Two helices on a mixed-charge surface: a minibinder for a YolD-like protein

Our target today is a YolD-like protein from Bacillaceae, and the chain we work with may be just one domain of it. Everything I describe, structures and outcomes alike, is computed; nothing has been measured in a laboratory.

The target chain reads: MIRDRGTKKWTASFMMPEHIRELKKMMNEANKQPRPVLDEMEIEEMERLLQKSLMQGTLLQVTTWKGGFFNKKVCQVVQIDLVAKTIAFQDELQSKFKTPYFNITSVTEMNSY

The starting binder, 67 residues long, reads: SPEERRILKAIHEILGDIIIPLYDMMIYYRKHGGGSSEAEEMIATLKAILRVVKAPRDEVERMVEAQ

Here is the predicted structure of the unmutated complex.
């Protein structure tokens, strides 16, 4: 009773286009992750590290969250724009990206041996 | 599709986990290599590997964002 019995084919009516769309929607929603809630101490430490990177070029591991998707990058701060409320980063390969403050959810310093 | 998005997110995460040790090693050789030609050669090698890994990770990221 191994695998073949567990893979019986569903009926054609069960695989109607609307059922397929509903299944895809459920899978997409299951893949989304909530934004972490940050306390004041965590925010203060992130601000400290971002300033250190701007002034000293310290490499940081920066985690962003957007639309249920986390993105982790190693980079240094190039600019903090207080008016636009964005931070510009650059990585070792000279690739640049800019992100709103709100999208930043974690900042840690890369190891300093 | 939702299945494709889940797979792409998993690939993106795996590639990111490879990138972190590459940076750890580069930082080590920058700090403790004493500016030697051997350390600079290792840093250059690690940077070349980083290029190879980052390119497909960036492509996967664009694919996820396009959905």
């Amino acid at each position: 009773m191994i695998r073949d019995r567990g893979t019986k084919k569903w009926t054609a009516s069960f695989m109607m286009p609307e059922h397929i769309r509903e299944l895809k929607k459920m899978m997409n929603e299951a893949n989304k992750q909530p934004r972490p809630v940050l306390d004041e101490m965590e925010i203060e430490e992130m601000e400290r590290l971002l300033q250190k990177s701007l002034m000293q070029g310290t490499l940081l591991q920066v985690t962003t969250w957007k639309g249920g998707f986390f993105n982790k990058k190693v980079c240094q701060v190039v600019q903090i724009d207080l008016v636009a409320k964005t931070i510009a980063f650059q990585d070792e390969l000279q690739s640049k990206f800019k992100t709103p403050y709100f999208n930043i959810t974690s900042v840690t310093e890369m190891n300093s041996y | 599709s939702p299945e494709e998005r889940r797979i792409l997110k998993a690939i993106h995460e795996i590639l990111g986990d490879i990138i972190i040790p590459l940076y750890d090693m580069m930082i080590y050789y920058r700090k403790h290599g004493g500016g030697s030609s051997e350390a600079e050669e290792m840093i250059a090698t690690l940077k070349a590997i980083l290029r190879v890994v980052k390119a497909p990770r960036d492509e996967v990221e664009r694919m996820v964002e396009a959905q």

The starting design is two helices joined by a short glycine-serine loop, and both helices face the target. In the predicted complex, the first helix runs past several target regions. Near its start, the binder's Lys9 and His12 pack on the target's Phe69. Further along, Ile20 and Tyr23 meet strand residues, Ile27 packs on the target's Leu59 and Met110, and Tyr28, Lys31 and His32 gather around the target's Tyr113. The second helix carries much of the charge. The binder's Lys47 pairs with the target's Glu92, Lys54 with Asp91, and Glu61 with Lys73, while Leu50 and Arg51 pack on Leu93. So the surface offers greasy patches with both acids and lysines close by. This is our first working design, and each trial is compared with the working design of the moment.

Trial 1 makes two mutations on the second helix, Lys47Glu/Glu61Ala. The pair comes out far behind in the prediction. In the working design, Lys47 forms a salt bridge with the target's Glu92, and Glu61 has a hydrogen bond to Asn71 and a salt bridge with Lys73. The model cannot place either new side chain reliably. A likely reason is charge: glutamate at 47 would face another acid, and alanine at 61 has no charge to offer Lys73. The two effects cannot be separated here, and the working design stays.

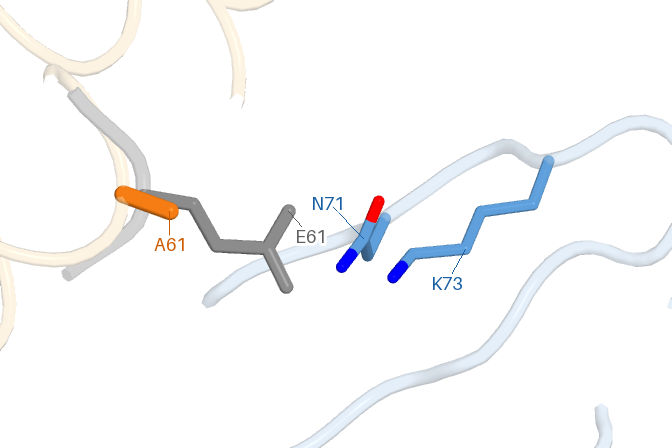
Close-up of Glu61Ala, laid onto the earlier design's pose, with the old side chain in gray, the new one in orange and the target's Asn71 and Lys73 in blue. The close-ups each come from a single predicted structure, whose polar contacts are dashed; the description keeps to bonds found in a majority of the models.

Trial 2 combines Glu3Asp/Glu61Arg. This variant is much less likely to bind, by the model. Glu3, near the start of the first helix, has no steady contact with the target, whereas Glu61 has its hydrogen bond to Asn71 and salt bridge with Lys73. No trustworthy position emerges for either replacement. Arginine at 61 would bring positive charge towards a target lysine, which probably counts against it, though the pair does not isolate that mutation. The working design is unchanged.

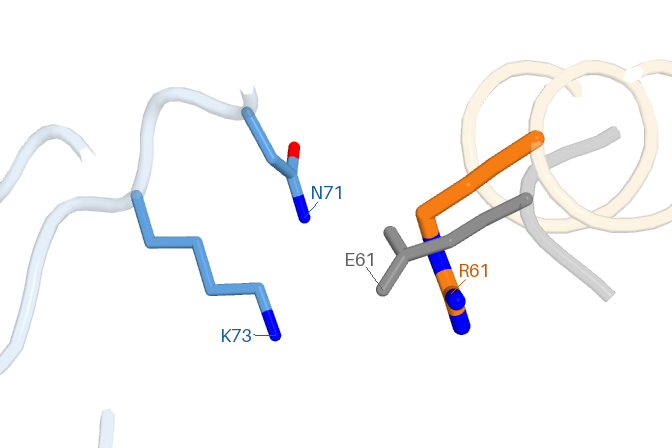
Close-up of Glu61Arg, with the target's Asn71 and Lys73.

Trial 3 is a single mutation, Arg57Ser, on the second helix. It is expected to hurt, plainly though not drastically. Arg57 makes a hydrogen bond to the backbone of the target's Lys72. Serine is polar too, but much shorter, so it may not reach the same partner; the model gives it no dependable placement. We keep the arginine.

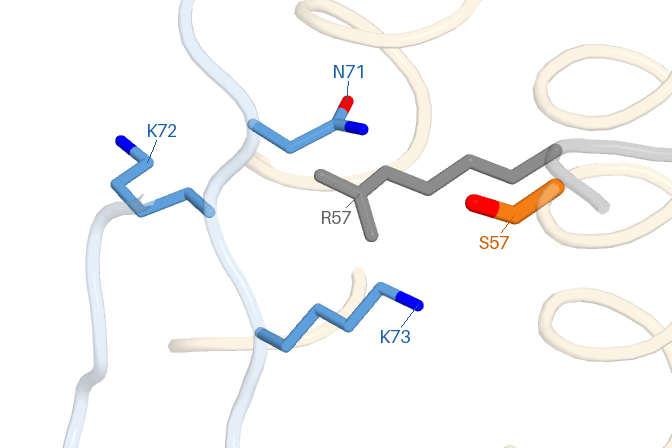
Close-up of Arg57Ser, with the target's Asn71, Lys72 and Lys73.

Trial 4 changes two neighbors on the second helix, Arg57Glu/Glu61Arg. By the model, binding becomes far less likely. The working design has Arg57 bonded to the backbone of Lys72 and Glu61 paired with Lys73, and neither new side chain settles into a reliable position. The exchange keeps the binder's total charge the same but moves the positive charge to 61, near the target's Lys73, a plausible source of trouble. How much each mutation contributes is unknown. Neither is carried forward.

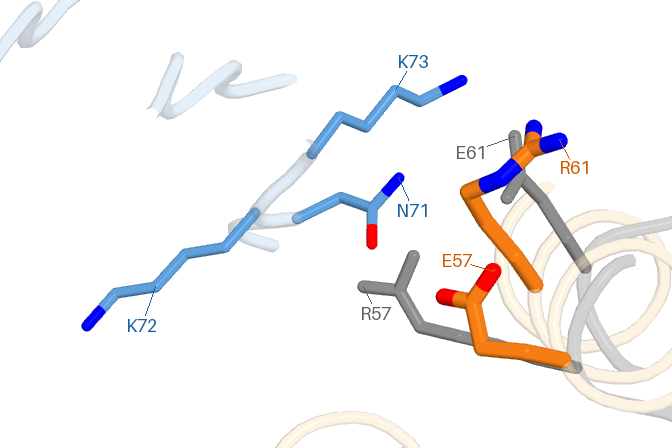
Close-up of Arg57Glu/Glu61Arg, with the target's Asn71, Lys72 and Lys73.

Trial 5 touches both ends of the first helix with Pro2Asn/His32Asn. The prediction puts it level with the working design. Before the change, the backbone of Pro2 hydrogen-bonds to the target's Asn31, and His32 packs on Tyr113 and bonds to its backbone. Afterwards, Asn2 has only light contact with Asn28 and Asn31, and Asn32 only grazes Tyr113. Elsewhere, the binder's Lys54 gains packing on Asp91, which may offset part of the loss. With no gain overall, the pair is not adopted.

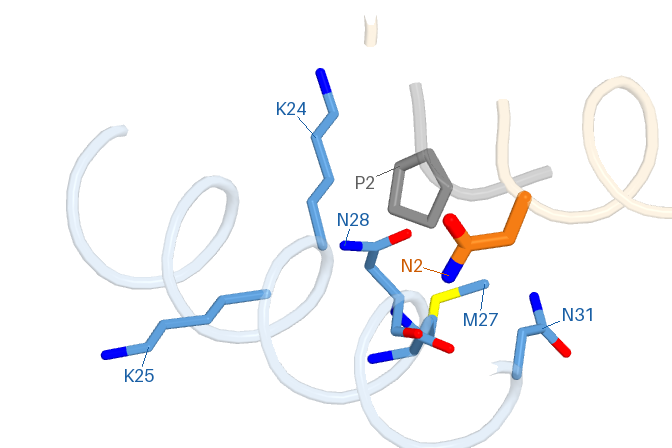
Close-up of Pro2Asn, with the target's Lys24, Lys25, Met27, Asn28 and Asn31.

Trial 6 alters adjacent residues late in the first helix, Ile27Phe/Tyr28Asn. The double mutant falls far behind in the prediction. Ile27 had packed on the target's Leu59 and Met110, and Tyr28 on Tyr113. The model is unsure where both new side chains go. Asparagine lacks the aromatic ring that tyrosine offers to Tyr113, which may be part of the problem, but the phenylalanine could matter as well. The working design stands.

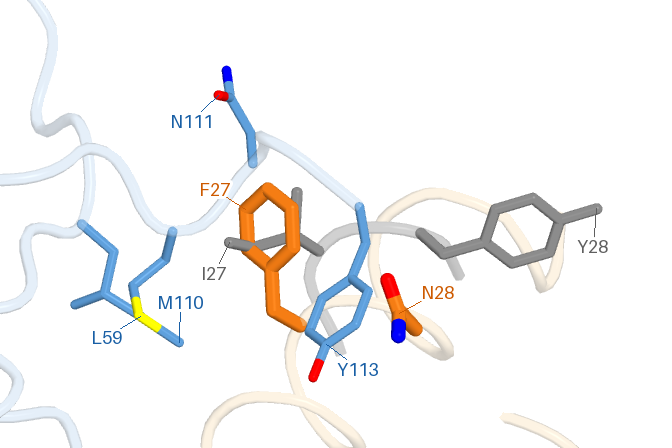
Close-up of Ile27Phe/Tyr28Asn, with the target's Leu59, Met110, Asn111 and Tyr113.

Trial 7 tests His12Trp on the first helix. This one is less likely to bind, by the model. His12 packs on both Phe69 and Asn71 of the target. Tryptophan would seem a natural partner for a phenylalanine, yet its predicted position is not reliable. It is considerably larger than histidine, and the space beside Phe69 and Asn71 may not suit that bulk. Histidine remains.

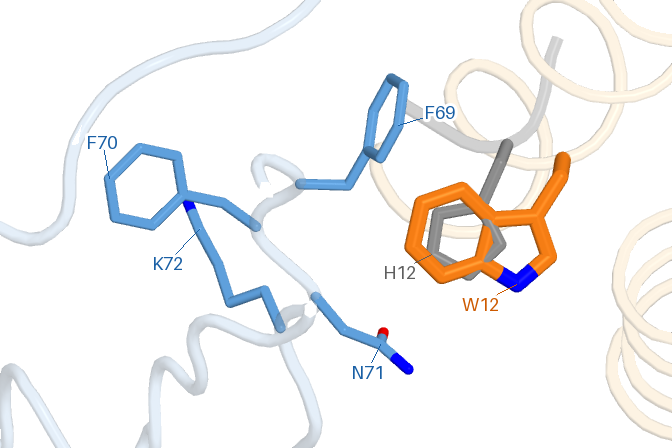
Close-up of His12Trp, with the target's Phe69, Phe70, Asn71 and Lys72.

Trial 8 returns to that position with Ser1Asp/His12Phe. The outcome is a large predicted setback. Ser1, in the loop at the chain's start, has no steady contact to lose, while His12 has its packing on Phe69 and Asn71. Neither replacement is placed with confidence. Phenylalanine gives up histidine's polarity next to the target's Asn71, a possible reason, although Ser1Asp shares the blame until the two are separated. The working design does not change.

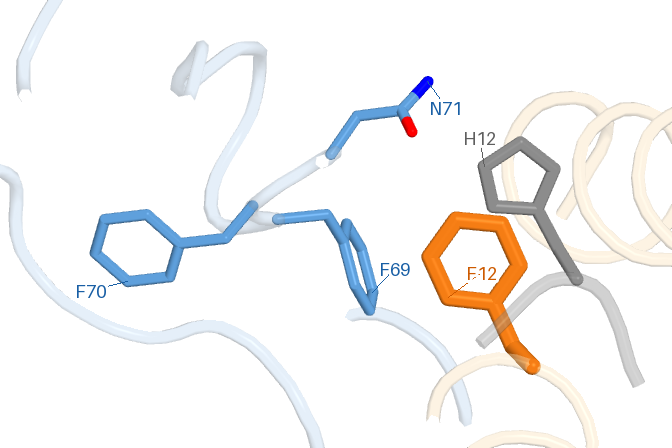
Close-up of His12Phe, with the target's Phe69, Phe70 and Asn71.

Trial 9 is one mutation on the first helix, Lys9Glu. It comes out far ahead in the prediction. Lys9 had packed on the target's Phe69 and bonded to the backbone of Asn31. Glu9 keeps the packing but loses that bond. Elsewhere, the binder's Arg5 gains a hydrogen bond to the backbone of Gly67, and Lys31 gains one to the backbone of Ser112. The reversed charge may simply suit this area better, since the target's Lys32 is next to Asn31 in the chain, but no direct Glu9 contact with Lys32 appears. Lys9Glu is carried forward, and every later trial builds on it.

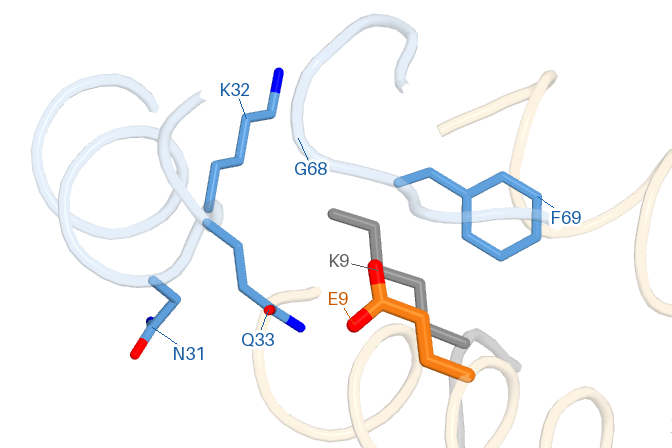
Close-up of Lys9Glu, with the target's Asn31, Lys32, Gln33, Gly68 and Phe69.

Trial 10 pairs mutations on the two helices, Gly16Ser/Val64Ile. It finishes about even with the new working design. Gly16 had no steady contact, and Ser16 only brushes the target's Lys72. Isoleucine at 64 still packs on Phe69, as valine did; both are greasy and similar in size. Around them, Ile20 loses packing on Gln61, and hydrogen bonds from Asp24 and Lys31 disappear, while Arg57 now lies near the like-charged Lys73. Why these losses cost so little is not clear from the contacts. The pair is left out.

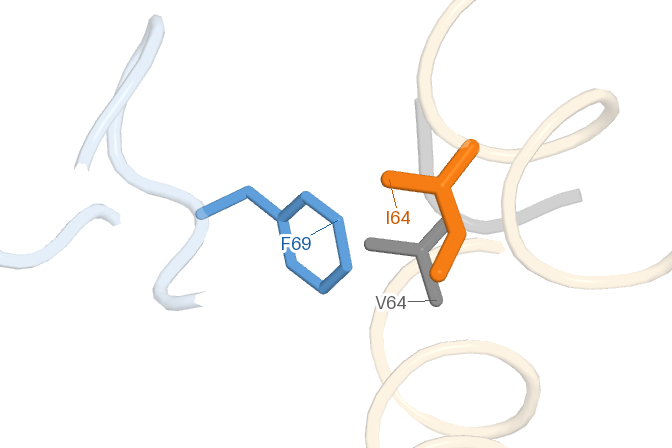
Close-up of Val64Ile, with the target's Phe69.

Trial 11 places a larger side chain on the second helix, Leu50Phe. It is expected to hurt. Leu50 packs on the target's Glu92 and Leu93. Phe50 touches both and adds Asp91, so the local contact actually grows, yet the binder's Lys47 loses its salt bridge with Glu92. The bulkier ring may disturb that neighboring pair. Leucine stays.

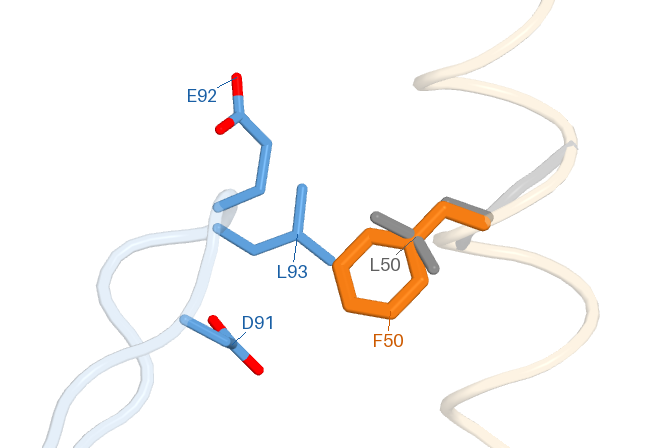
Close-up of Leu50Phe, with the target's Asp91, Glu92 and Leu93.

Trial 12 changes Glu61Lys, alone this time. The model rates it much less likely to bind. In the working design, Glu61 packs on the target's Phe69, hydrogen-bonds to Asn71 and forms a salt bridge with Lys73. The lysine has no reliably predicted position. Here the loss belongs to position 61 by itself, and like charge facing Lys73 is the simplest explanation. The glutamate is retained.

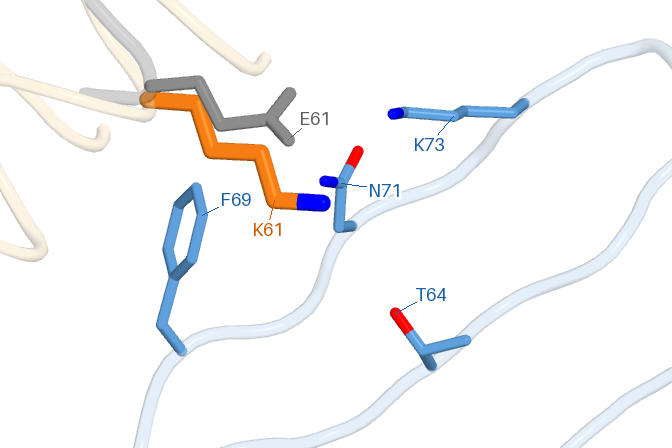
Close-up of Glu61Lys, laid onto the earlier design's pose, with the target's Thr64, Phe69, Asn71 and Lys73.

Trial 13 brings back one familiar mutation in Pro56Ala/Val64Ile, both on the second helix. This pair lands far behind in the prediction. Position 56 has no steady contact before or after. Ile64, however, no longer holds on to the target's Phe69, and Glu61 loses its salt bridge with Lys73, although Arg57 gains a hydrogen bond to Asn71. Arg5 and Leu50 each lose a contact too. Val64Ile held level in its earlier pairing, so suspicion leans towards Pro56Ala, but the contacts do not settle it. Neither mutation is kept.

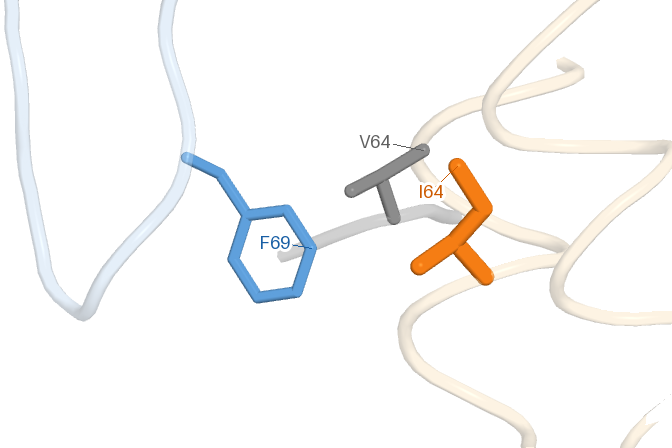
Close-up of Val64Ile, with the target's Phe69.

Trial 14 trims the second helix with Leu50Ala. The variant comes out behind, by a plain margin. Ala50 still packs on the target's Leu93 but no longer on Glu92, as might be expected of a smaller side chain. Farther away the picture is mixed: His12 gains a hydrogen bond to Asn71 and Ile20 packs on Val74, while Ile20 leaves Gln61, and Tyr23 and Lys31 each lose a backbone-directed hydrogen bond. The working design keeps its leucine.

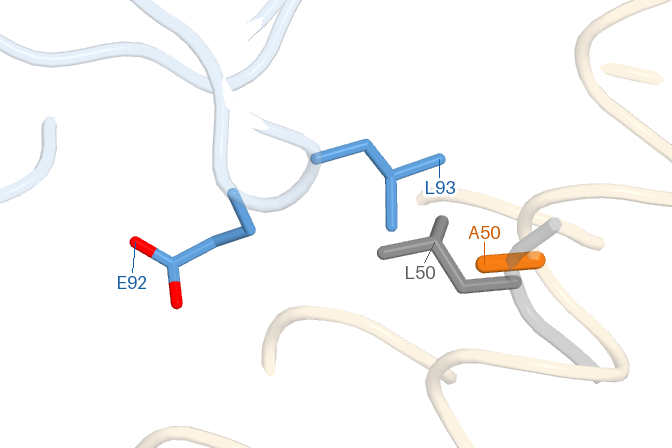
Close-up of Leu50Ala, with the target's Glu92 and Leu93.

Trial 15 sets two mutations on the first helix, His12Asn/Pro21Ala. The prediction moves far ahead. Asn12 keeps its packing on the target's Phe69 and makes a hydrogen bond to Asn71, where histidine had only packed. Asparagine is compact and polar, which plausibly suits a place beside another asparagine. Position 21 has no steady contact before or after. Ile20 also gains packing on Val74, and Arg57 and Glu61 gain contacts with Asn71. The pair does not show which mutation earns the improvement, so both are carried forward together.

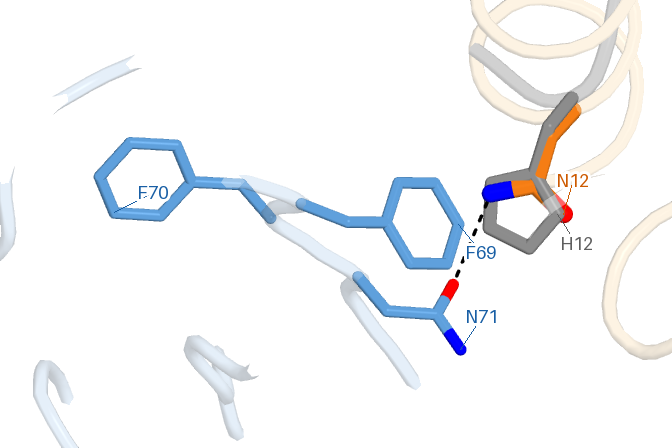
Close-up of His12Asn, with the target's Phe69, Phe70 and Asn71.

Trial 16 tries Leu50Gln in this updated working design. It is much less likely to bind, by the model. Leucine packs on the target's Glu92 and Leu93; glutamine makes only faint contact with them. Its polar end is probably a poor match for greasy Leu93. Arg5, far off on the first helix, also loses its contacts with Lys32 and the backbone of Gly67. Leucine stays in place.

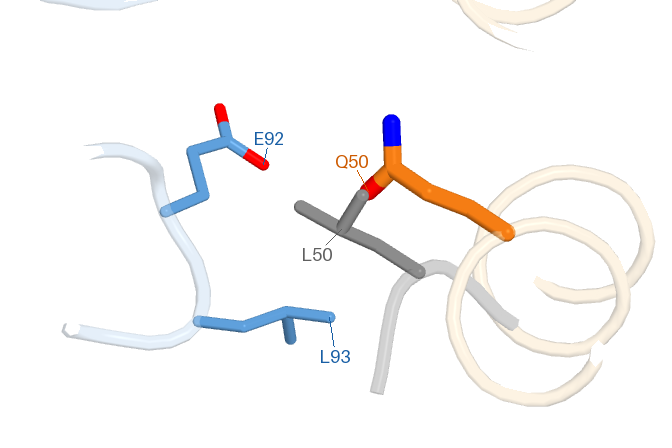
Close-up of Leu50Gln, with the target's Glu92 and Leu93.

That was the last trial, and the best design overall is the one from trial 15. It carries Lys9Glu, His12Asn and Pro21Ala, and the model places it far ahead of the starting design.

The final binder reads: SPEERRILEAINEILGDIIIALYDMMIYYRKHGGGSSEAEEMIATLKAILRVVKAPRDEVERMVEAQ

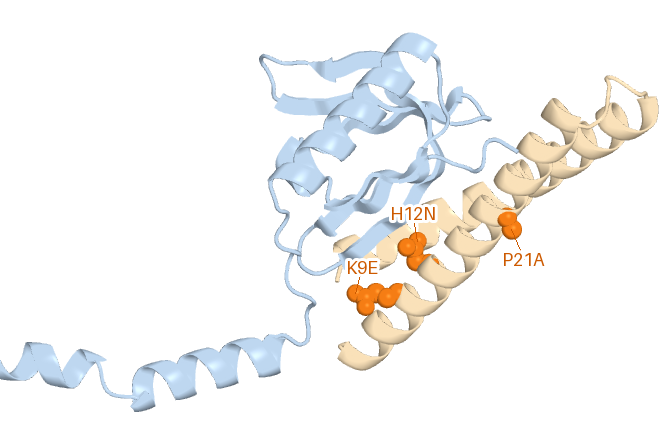
The whole final complex, with the target in pale blue, the binder in pale orange and the side chains that differ from the start as orange spheres.

So what does this target want from a binder, as far as the predictions go? On the second helix, they favor an acid at 61, facing Lys73 and Asn71. Every replacement there falls far behind, and lysine does so alone. Position 57 favors a long, polar arginine that reaches the backbone of Lys72; serine alone is worse. Position 50 favors leucine against Leu93: alanine seems too small, phenylalanine too large and glutamine too polar.

On the first helix, the predictions favor glutamate at 9, beside Phe69. At 12 they favor compact, polar asparagine next to Asn71 over big or greasy aromatics, with the caution that asparagine arrived together with Pro21Ala.

Other lessons are softer. A positive charge at 47, facing Glu92, and the greasy and aromatic pair at 27 and 28 look worth keeping, but they were changed only in combination. Valine at 64 suits Phe69, and isoleucine gives mixed results in pairs. Positions 2 and 32 seem tolerant, at least when both become asparagine. Tyr23, Arg30 and Lys54 make predicted contacts that no trial tests. Above all, the predictions advise against placing positive charge opposite Lys73, and against giving up the greasy fit at Leu93.